Scientist: The target is a DUF402 domain-containing protein from unclassified Chloroflexota.

Target sequence: MTTITILKLDYKGQETWRYQGKLLKRAPHQIVLEAFFERDEVNVDEMVLRPGDRFIETYFDDRWYNVFEVRDRADDQLKGWYCNIGCPAEFHERTVSYRDLALDLIVFPDGRQTVLDEDEFTSLPLSPQVHDHARNALMELQAMFTNLVSIPNPHTSVNNSRSD

Starting minibinder: VEVSLNELLGGYDPEHRRFTMEAVRHWLRVYGVPFDDDDDDDGNTIVTLTRRQARELTLAVGFQSAPFELYQARRRRQ

Co-folded model of the target and the binder:
Amino acid sequence: MTTITILKLDYKGQETWRYQGKLLKRAPHQIVLEAFFERDEVNVDEMVLRPGDRFIETYFDDRWYNVFEVRDRADDQLKGWYCNIGCPAEFHERTVSYRDLALDLIVFPDGRQTVLDEDEFTSLPLSPQVHDHARNALMELQAMFTNLVSIPNPHTSVNNSRSD
Amino acid sequence: VEVSLNELLGGYDPEHRRFTMEAVRHWLRVYGVPFDDDDDDDGNTIVTLTRRQARELTLAVGFQSAPFELYQARRRRQ
Repeated sequence: MTTITILKLDYKGQETWRYQGKLLKRAPHQIVLEAFFERDEVNVDEMVLRPGDRFIETYFDDRWYNVFEVRDRADDQLKGWYCNIGCPAEFHERTVSYRDLALDLIVFPDGRQTVLDEDEFTSLPLSPQVHDHARNALMELQAMFTNLVSIPNPHTSVNNSRSD
Repeated sequence: VEVSLNELLGGYDPEHRRFTMEAVRHWLRVYGVPFDDDDDDDGNTIVTLTRRQARELTLAVGFQSAPFELYQARRRRQ
């Protein structure tokens, strides 16, 4: 069992906070970690987090986002995904770091998407290149989740809608 | 968003409350959020955070985050 330290950095590269995760998978350009939420129940922008809720965190060193899959402590049911828009992660032997760009996406199991902190993101003094990367990353994530949770039903019903 | 320091602690580990409170104060300083630094109370002080700051601090407490310097200072006081 390998413990990885996650370093969350602000847009200037200064550490804001760090925590520990358990390494689940290491692959080219990708690290998957497991972490647990360990405080009393709280709402985080319409997602309810309870003690013991499981975060499966996927980091990329070649994409401008990460993806946290959030599962309920009691039955391991999917609560949704929390995605940070940020610079590509840097992987070291026992650390993963990334610069957060103050733009996040929450996706719920029913497919609803919520973009967070867009006003703070637009106020950051980012270079045009970084700004464009962040915007493209958000659009990529939104498209990916629209396809992922939009499952066509193979059953066809010709009477599900009448004119009107 | 107005929150008390107790709300930010969120029931986190009562036996280590002082250490967690020190970590919360550290992050409030990093965010530039003013608060009374000399209080020894039960965390009833109210601070005003942006919605993002409140979310970030809640997650930091939830994942038991602490700056390395605070961890080292605590060990030296043993």

Colleague: Every structure and binding outcome here is computed, not measured.

Scientist: With the starting binder as template, the first candidate has aspartate in place of Glu7, histidine in place of Gly10, glutamate in place of Gln64 and glycine in place of Ala66. How does it fare?

Colleague: It ranks far worse, with no reliable docked structure. The binder's Glu7 and Gly10 made backbone hydrogen bonds to target Arg39 and Asp40, while Gln64 lay against target Glu38. Glutamate there could be repelled, and glycine could loosen the helix, but neither is tested alone.

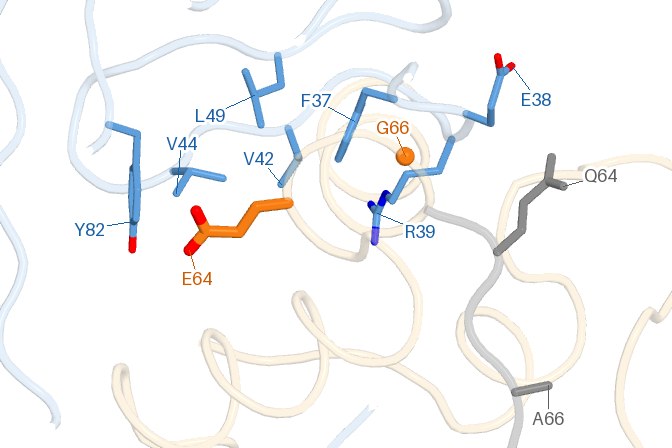
Glutamate in place of Gln64 and glycine in place of Ala66, overlaid on the template's pose near target Glu38 and Arg39, with old side chains gray, new ones orange and target residues blue. Throughout, dashed lines are the polar contacts of just the one model drawn; some don't hold up in repeat predictions, and the text doesn't count them.

Scientist: What about valine in place of Arg52, valine in place of Leu59 and threonine in place of Ala60?

Colleague: The calculation strongly disfavors them and cannot place the binder with confidence. All three sit in the binder's third helix. Arg52 formed salt bridges with target Asp100, Asp117 and Glu120, which valine cannot do, and the other two rested on target Trp17. Valine and threonine also tend to suit helices poorly.

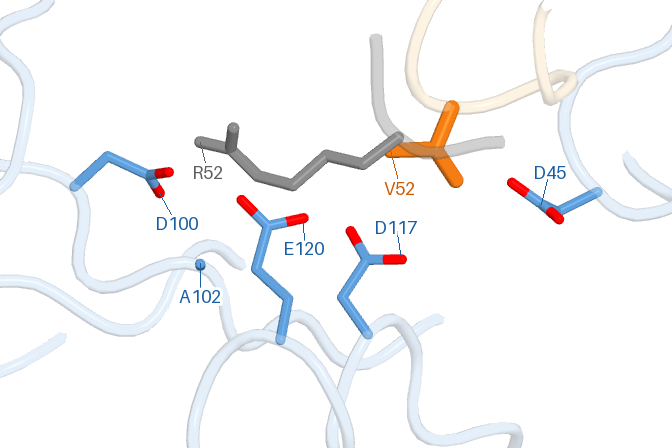
Valine in place of Arg52, overlaid on the template's pose near target Asp100, Asp117 and Glu120.

Scientist: And alanine in place of Gly43?

Colleague: That is far inferior by the score, and the pose becomes uncertain. This binder loop residue had no lasting contact with the target, so contacts don't explain it. Perhaps the loop needs glycine's flexibility.

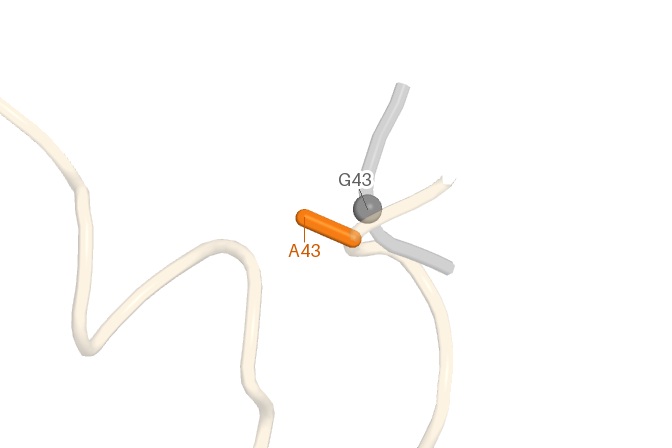
Alanine in place of Gly43, overlaid on the template's pose, with no target residue nearby.

Scientist: How about glutamine in place of Leu9?

Colleague: It is predicted to diminish binding greatly, leaving no dependable pose. Leu9, in the binder's first helix, only grazed target Arg39, so a polar replacement may instead disturb the binder's own core.

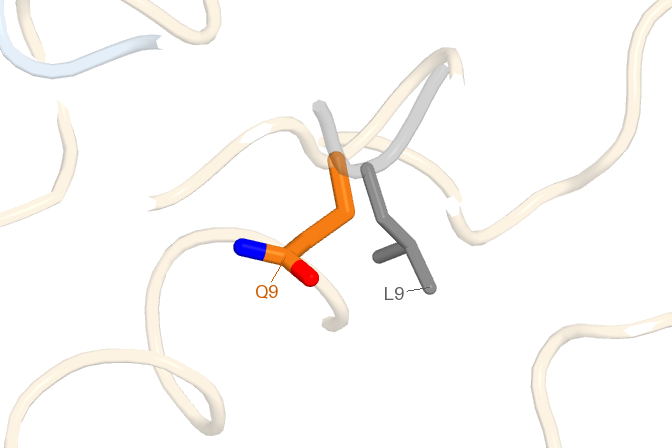
Glutamine in place of Leu9, with no target residue nearby.

Scientist: Suppose we put serine in place of Glu7, histidine in place of Arg55 and arginine in place of Glu56.

Colleague: That candidate ranks much worse, and its docking is unresolved. Besides Glu7's backbone bond, two third-helix anchors are at stake. Arg55 paired with target Asp45, Asp104 and Asp117, which the shorter, mostly neutral histidine would struggle to do. Glu56 paired with target Lys8, which arginine would probably repel.

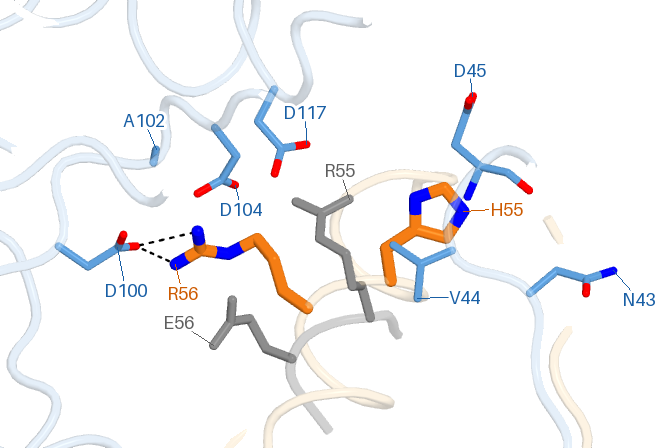
Histidine in place of Arg55 and arginine in place of Glu56, near target Asp45, Asp100, Asp104 and Asp117.

Scientist: What happens with leucine in place of Trp27, isoleucine in place of Arg52, lysine in place of Arg55 and glutamate in place of Thr58?

Colleague: The set is heavily disfavored by the calculation, with no trustworthy complex. Trp27, in the binder's second helix, hydrogen-bonded to the backbone of target Thr16 and leaned on Trp17, while Thr58 touched target Arg39 and Val42. Lysine keeps the charge at binder position 55, but isoleucine removes it at 52. Any of the four could be responsible.

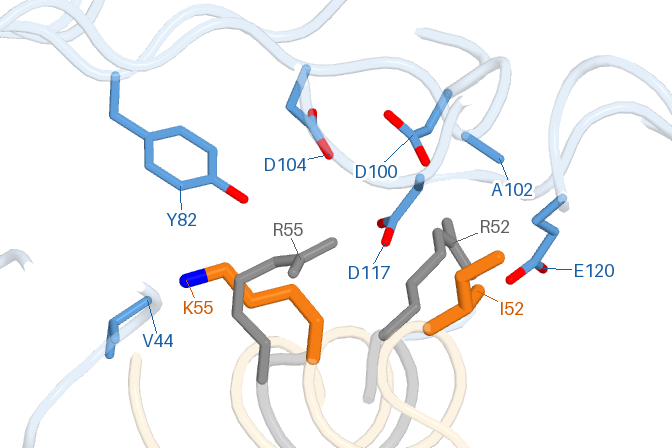
Lysine in place of Arg55 and isoleucine in place of Arg52, overlaid on the template's pose near target Asp100, Asp104 and Asp117.

Scientist: And isoleucine in place of Arg55, alanine in place of Glu56 and valine in place of Ala66?

Colleague: Predicted binding drops sharply, and no clear pose emerges. The binder's Ala66 only brushed target Arg18, so the likelier cause is the loss of both charged side chains, along with Glu56's hydrogen bond to target Trp17.

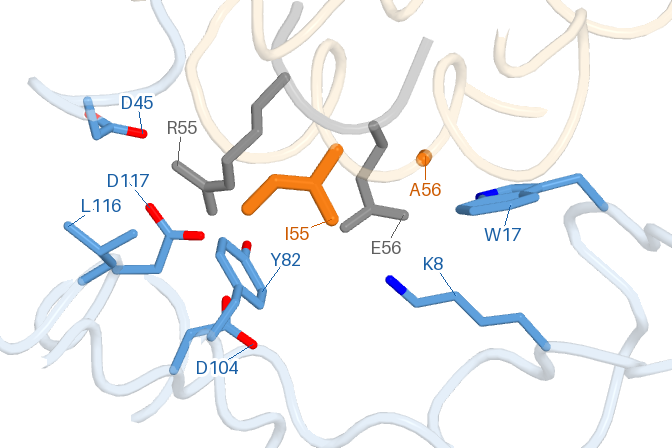
Isoleucine in place of Arg55 and alanine in place of Glu56, overlaid on the template's pose near target Lys8, Asp104 and Asp117.

Scientist: What does aspartate in place of Asn44 do?

Colleague: By the score it is far inferior, with the binder's placement in doubt. This binder loop position had no regular target partner, so the interface offers no explanation.

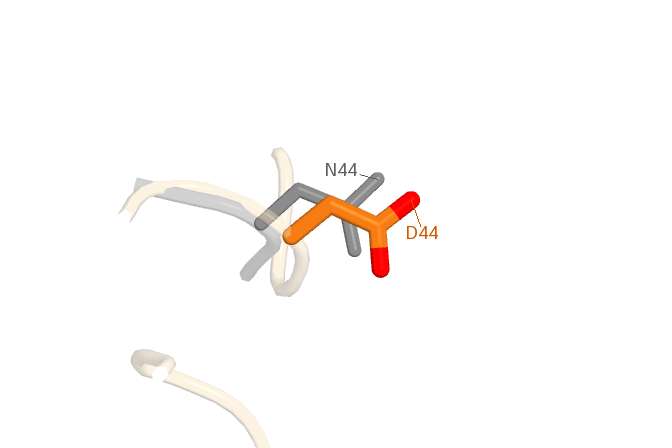
Aspartate in place of Asn44, overlaid on the template's pose, with no target residue nearby.

Scientist: Take threonine in place of Glu7, isoleucine in place of Leu8 and isoleucine in place of Arg51.

Colleague: Together they rank far worse and give no credible docking. The binder's Glu7 and Leu8 held target Arg39 through their backbone, which branched side chains might distort. Isoleucine also cannot reproduce Arg51's salt bridge with target Asp45.

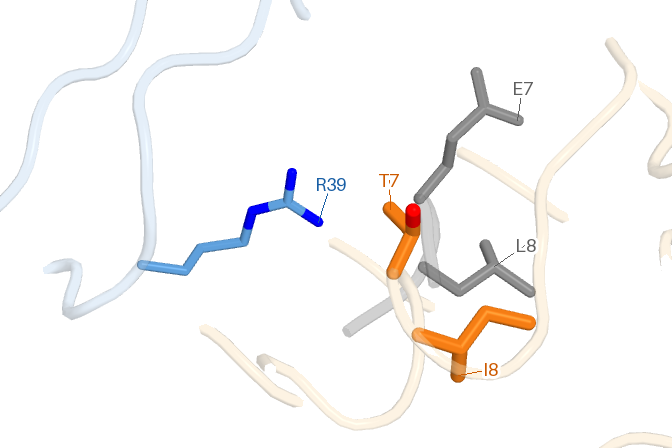
Threonine in place of Glu7 and isoleucine in place of Leu8, overlaid on the template's pose near target Arg39.

Scientist: How does tyrosine in place of Arg55 do by itself?

Colleague: The calculation disfavors it strongly, and the pose is unreliable. Besides its salt bridges, Arg55 lay along target Val44, Tyr82 and Leu116 and hydrogen-bonded to Tyr82. Tyrosine can pack and donate a hydrogen bond, but brings no charge to the target's aspartates.

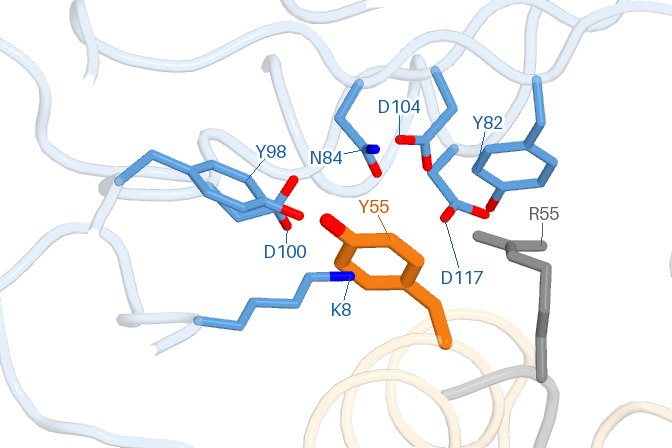
Tyrosine in place of Arg55, overlaid on the template's pose near target Tyr82, Asp104 and Asp117.

Scientist: And isoleucine in place of Arg55, alone?

Colleague: This is also predicted to diminish binding greatly, without a settled pose. Isoleucine might suit target Val44 and Leu116, but the two single mutations suggest that the site needs arginine's reach and charge as well.

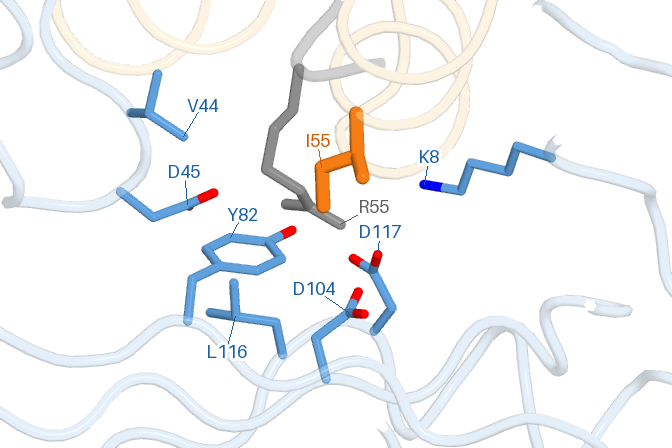
Isoleucine in place of Arg55, overlaid on the template's pose near target Val44, Asp104, Leu116 and Asp117.

Scientist: What about valine in place of Gly10, leucine in place of Glu56, lysine in place of Gly62 and glycine in place of Ala66?

Colleague: It ranks much worse, with no convincing arrangement on the target. The binder's Gly10 and Gly62 bonded backbone to backbone with target Asp40 and Glu38, close approaches that side chains might obstruct. Leucine also cannot pair with target Lys8. The template is still the starting design.

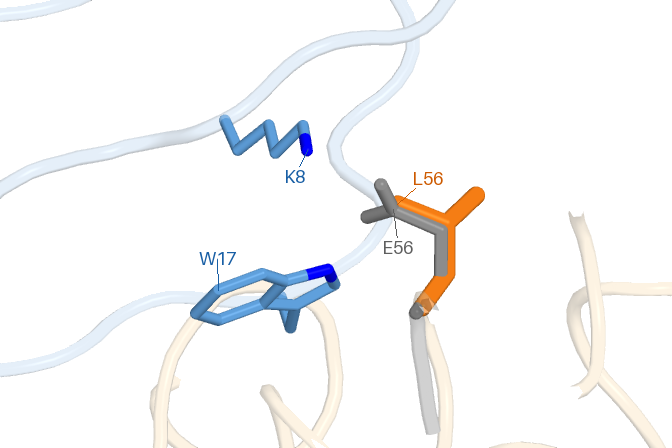
Leucine in place of Glu56, overlaid on the template's pose near target Lys8 and Trp17.

Scientist: What about methionine in place of Tyr12, aspartate in place of Glu15 and histidine in place of Ala60?

Colleague: This candidate ranks far better and becomes the template. Binder Tyr12 only skimmed target Glu38, whereas methionine rests on Arg39. Ala60 simply touched target Trp17, while histidine also reaches Lys8 and makes a backbone hydrogen bond to Trp17. Binder position 15 makes no consistent contact either way.

The pose shifts too. The binder's Ala23 and Val24 meet target Trp17, Gly10 replaces Glu7 in bonding to target Arg39, and Arg55 leaves target Tyr82. Fuller coverage of Trp17 may help, but no single mutation can take the credit.

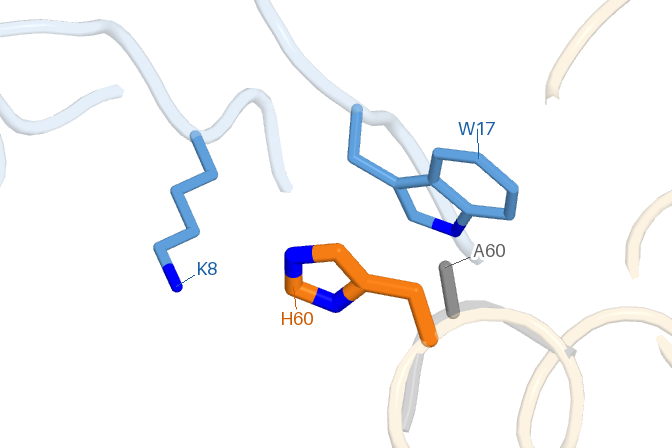
Histidine in place of Ala60, beside target Lys8 and Trp17.

Scientist: On that template, what of glutamine in place of Thr45, glycine in place of His60, arginine in place of Ser65 and serine in place of Pro67?

Colleague: They are superior by the score, and all four carry forward. Gly60 keeps the backbone bond to target Trp17, so that bond doesn't require histidine. Arg65 lies against target Glu38 as serine did, but offers a complementary charge. Ser67 only grazes target Tyr19 and Gln20, where proline packed, and binder position 45 stays out of contact.

Elsewhere, binder Arg52 gains a salt bridge to target Asp104 and Arg55 regains its bond to Tyr82, while Gly10 and Met12 let go of target Arg39. The added charge pairing is a plausible contributor.

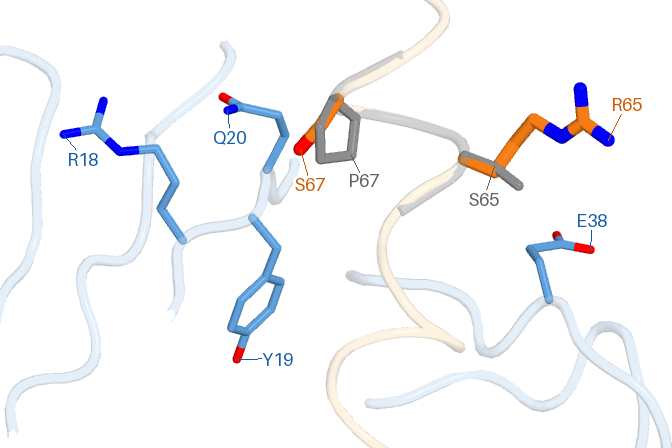
Serine in place of Pro67 and arginine in place of Ser65, near target Arg18, Tyr19, Gln20 and Glu38.

Scientist: And phenylalanine in place of Trp27?

Colleague: It is predicted to boost binding, so it joins the template. Both rings sit on target Thr16 and Trp17, but the smaller one may let the binder settle more comfortably. Binder Gly10 and Met12 recover target Arg39, and Glu56 packs against target Lys8 and escapes the like charge of Asp104. That apparently outweighs Val24 losing target Trp17 and Thr58 losing Arg39.

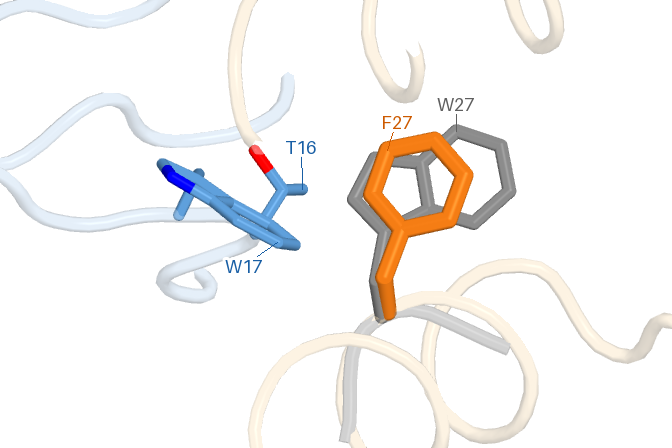
Phenylalanine in place of Trp27, beside target Thr16 and Trp17.

Scientist: What about phenylalanine in place of Met12, tryptophan in place of Phe27, alanine in place of Gly60 and glutamine in place of Arg65?

Colleague: That ranks far worse, so the template stands. Binder Phe12 gives up target Arg39 and hardly reaches Glu38, while Gln65 still touches Glu38 but loses arginine's salt bridge. Trp27 keeps the same partners, yet Glu56 again nears target Asp104 and Gly10 loses its bond to Arg39, consistent with the previous comparison. Ala60 adds packing on target Trp17, which doesn't rescue the combination.

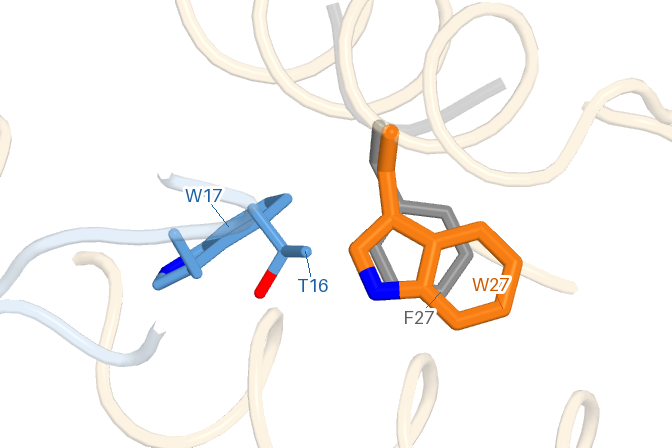
Tryptophan in place of Phe27, beside target Thr16 and Trp17.

Scientist: Which design is best overall?

Colleague: The one carrying Met12, Asp15, Phe27, Gln45, Gly60, Arg65 and Ser67. It ranks far better than the start, with a confidently predicted interface.

Its sequence: VEVSLNELLGGMDPDHRRFTMEAVRHFLRVYGVPFDDDDDDDGNQIVTLTRRQARELTLGVGFQRASFELYQARRRRQ

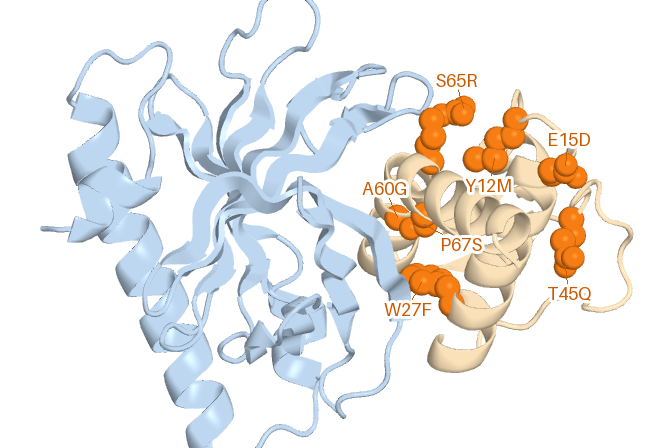
The final complex, with the target pale blue, the binder pale orange and side chains that differ from the start as orange spheres.

Scientist: So what does this target want from a binder?

Colleague: The predictions favor arginines at binder positions 52 and 55 facing target Asp100, Asp104 and Asp117, with the clearest evidence for 55. They also favor Glu56 beside target Lys8 and Arg65 beside target Glu38, though neither was changed alone.

Target Trp17 takes nonpolar packing, with phenylalanine preferred over tryptophan at binder position 27. Binder Phe63, never varied, nestles among target Tyr19, Phe36, Phe37 and Phe55. Backbone bonds from binder Leu8 and Gly10 to target Arg39, Gly60 to Trp17 and Gly62 to Glu38 also carry the modelled interface.

The calculations argue against neutralizing the charged anchors and, more tentatively, against crowding Gly10 and Gly62. Be wary of changing binder Leu9, Gly43 or Asn44 too, since single mutations there were strongly disfavored despite little or no target contact.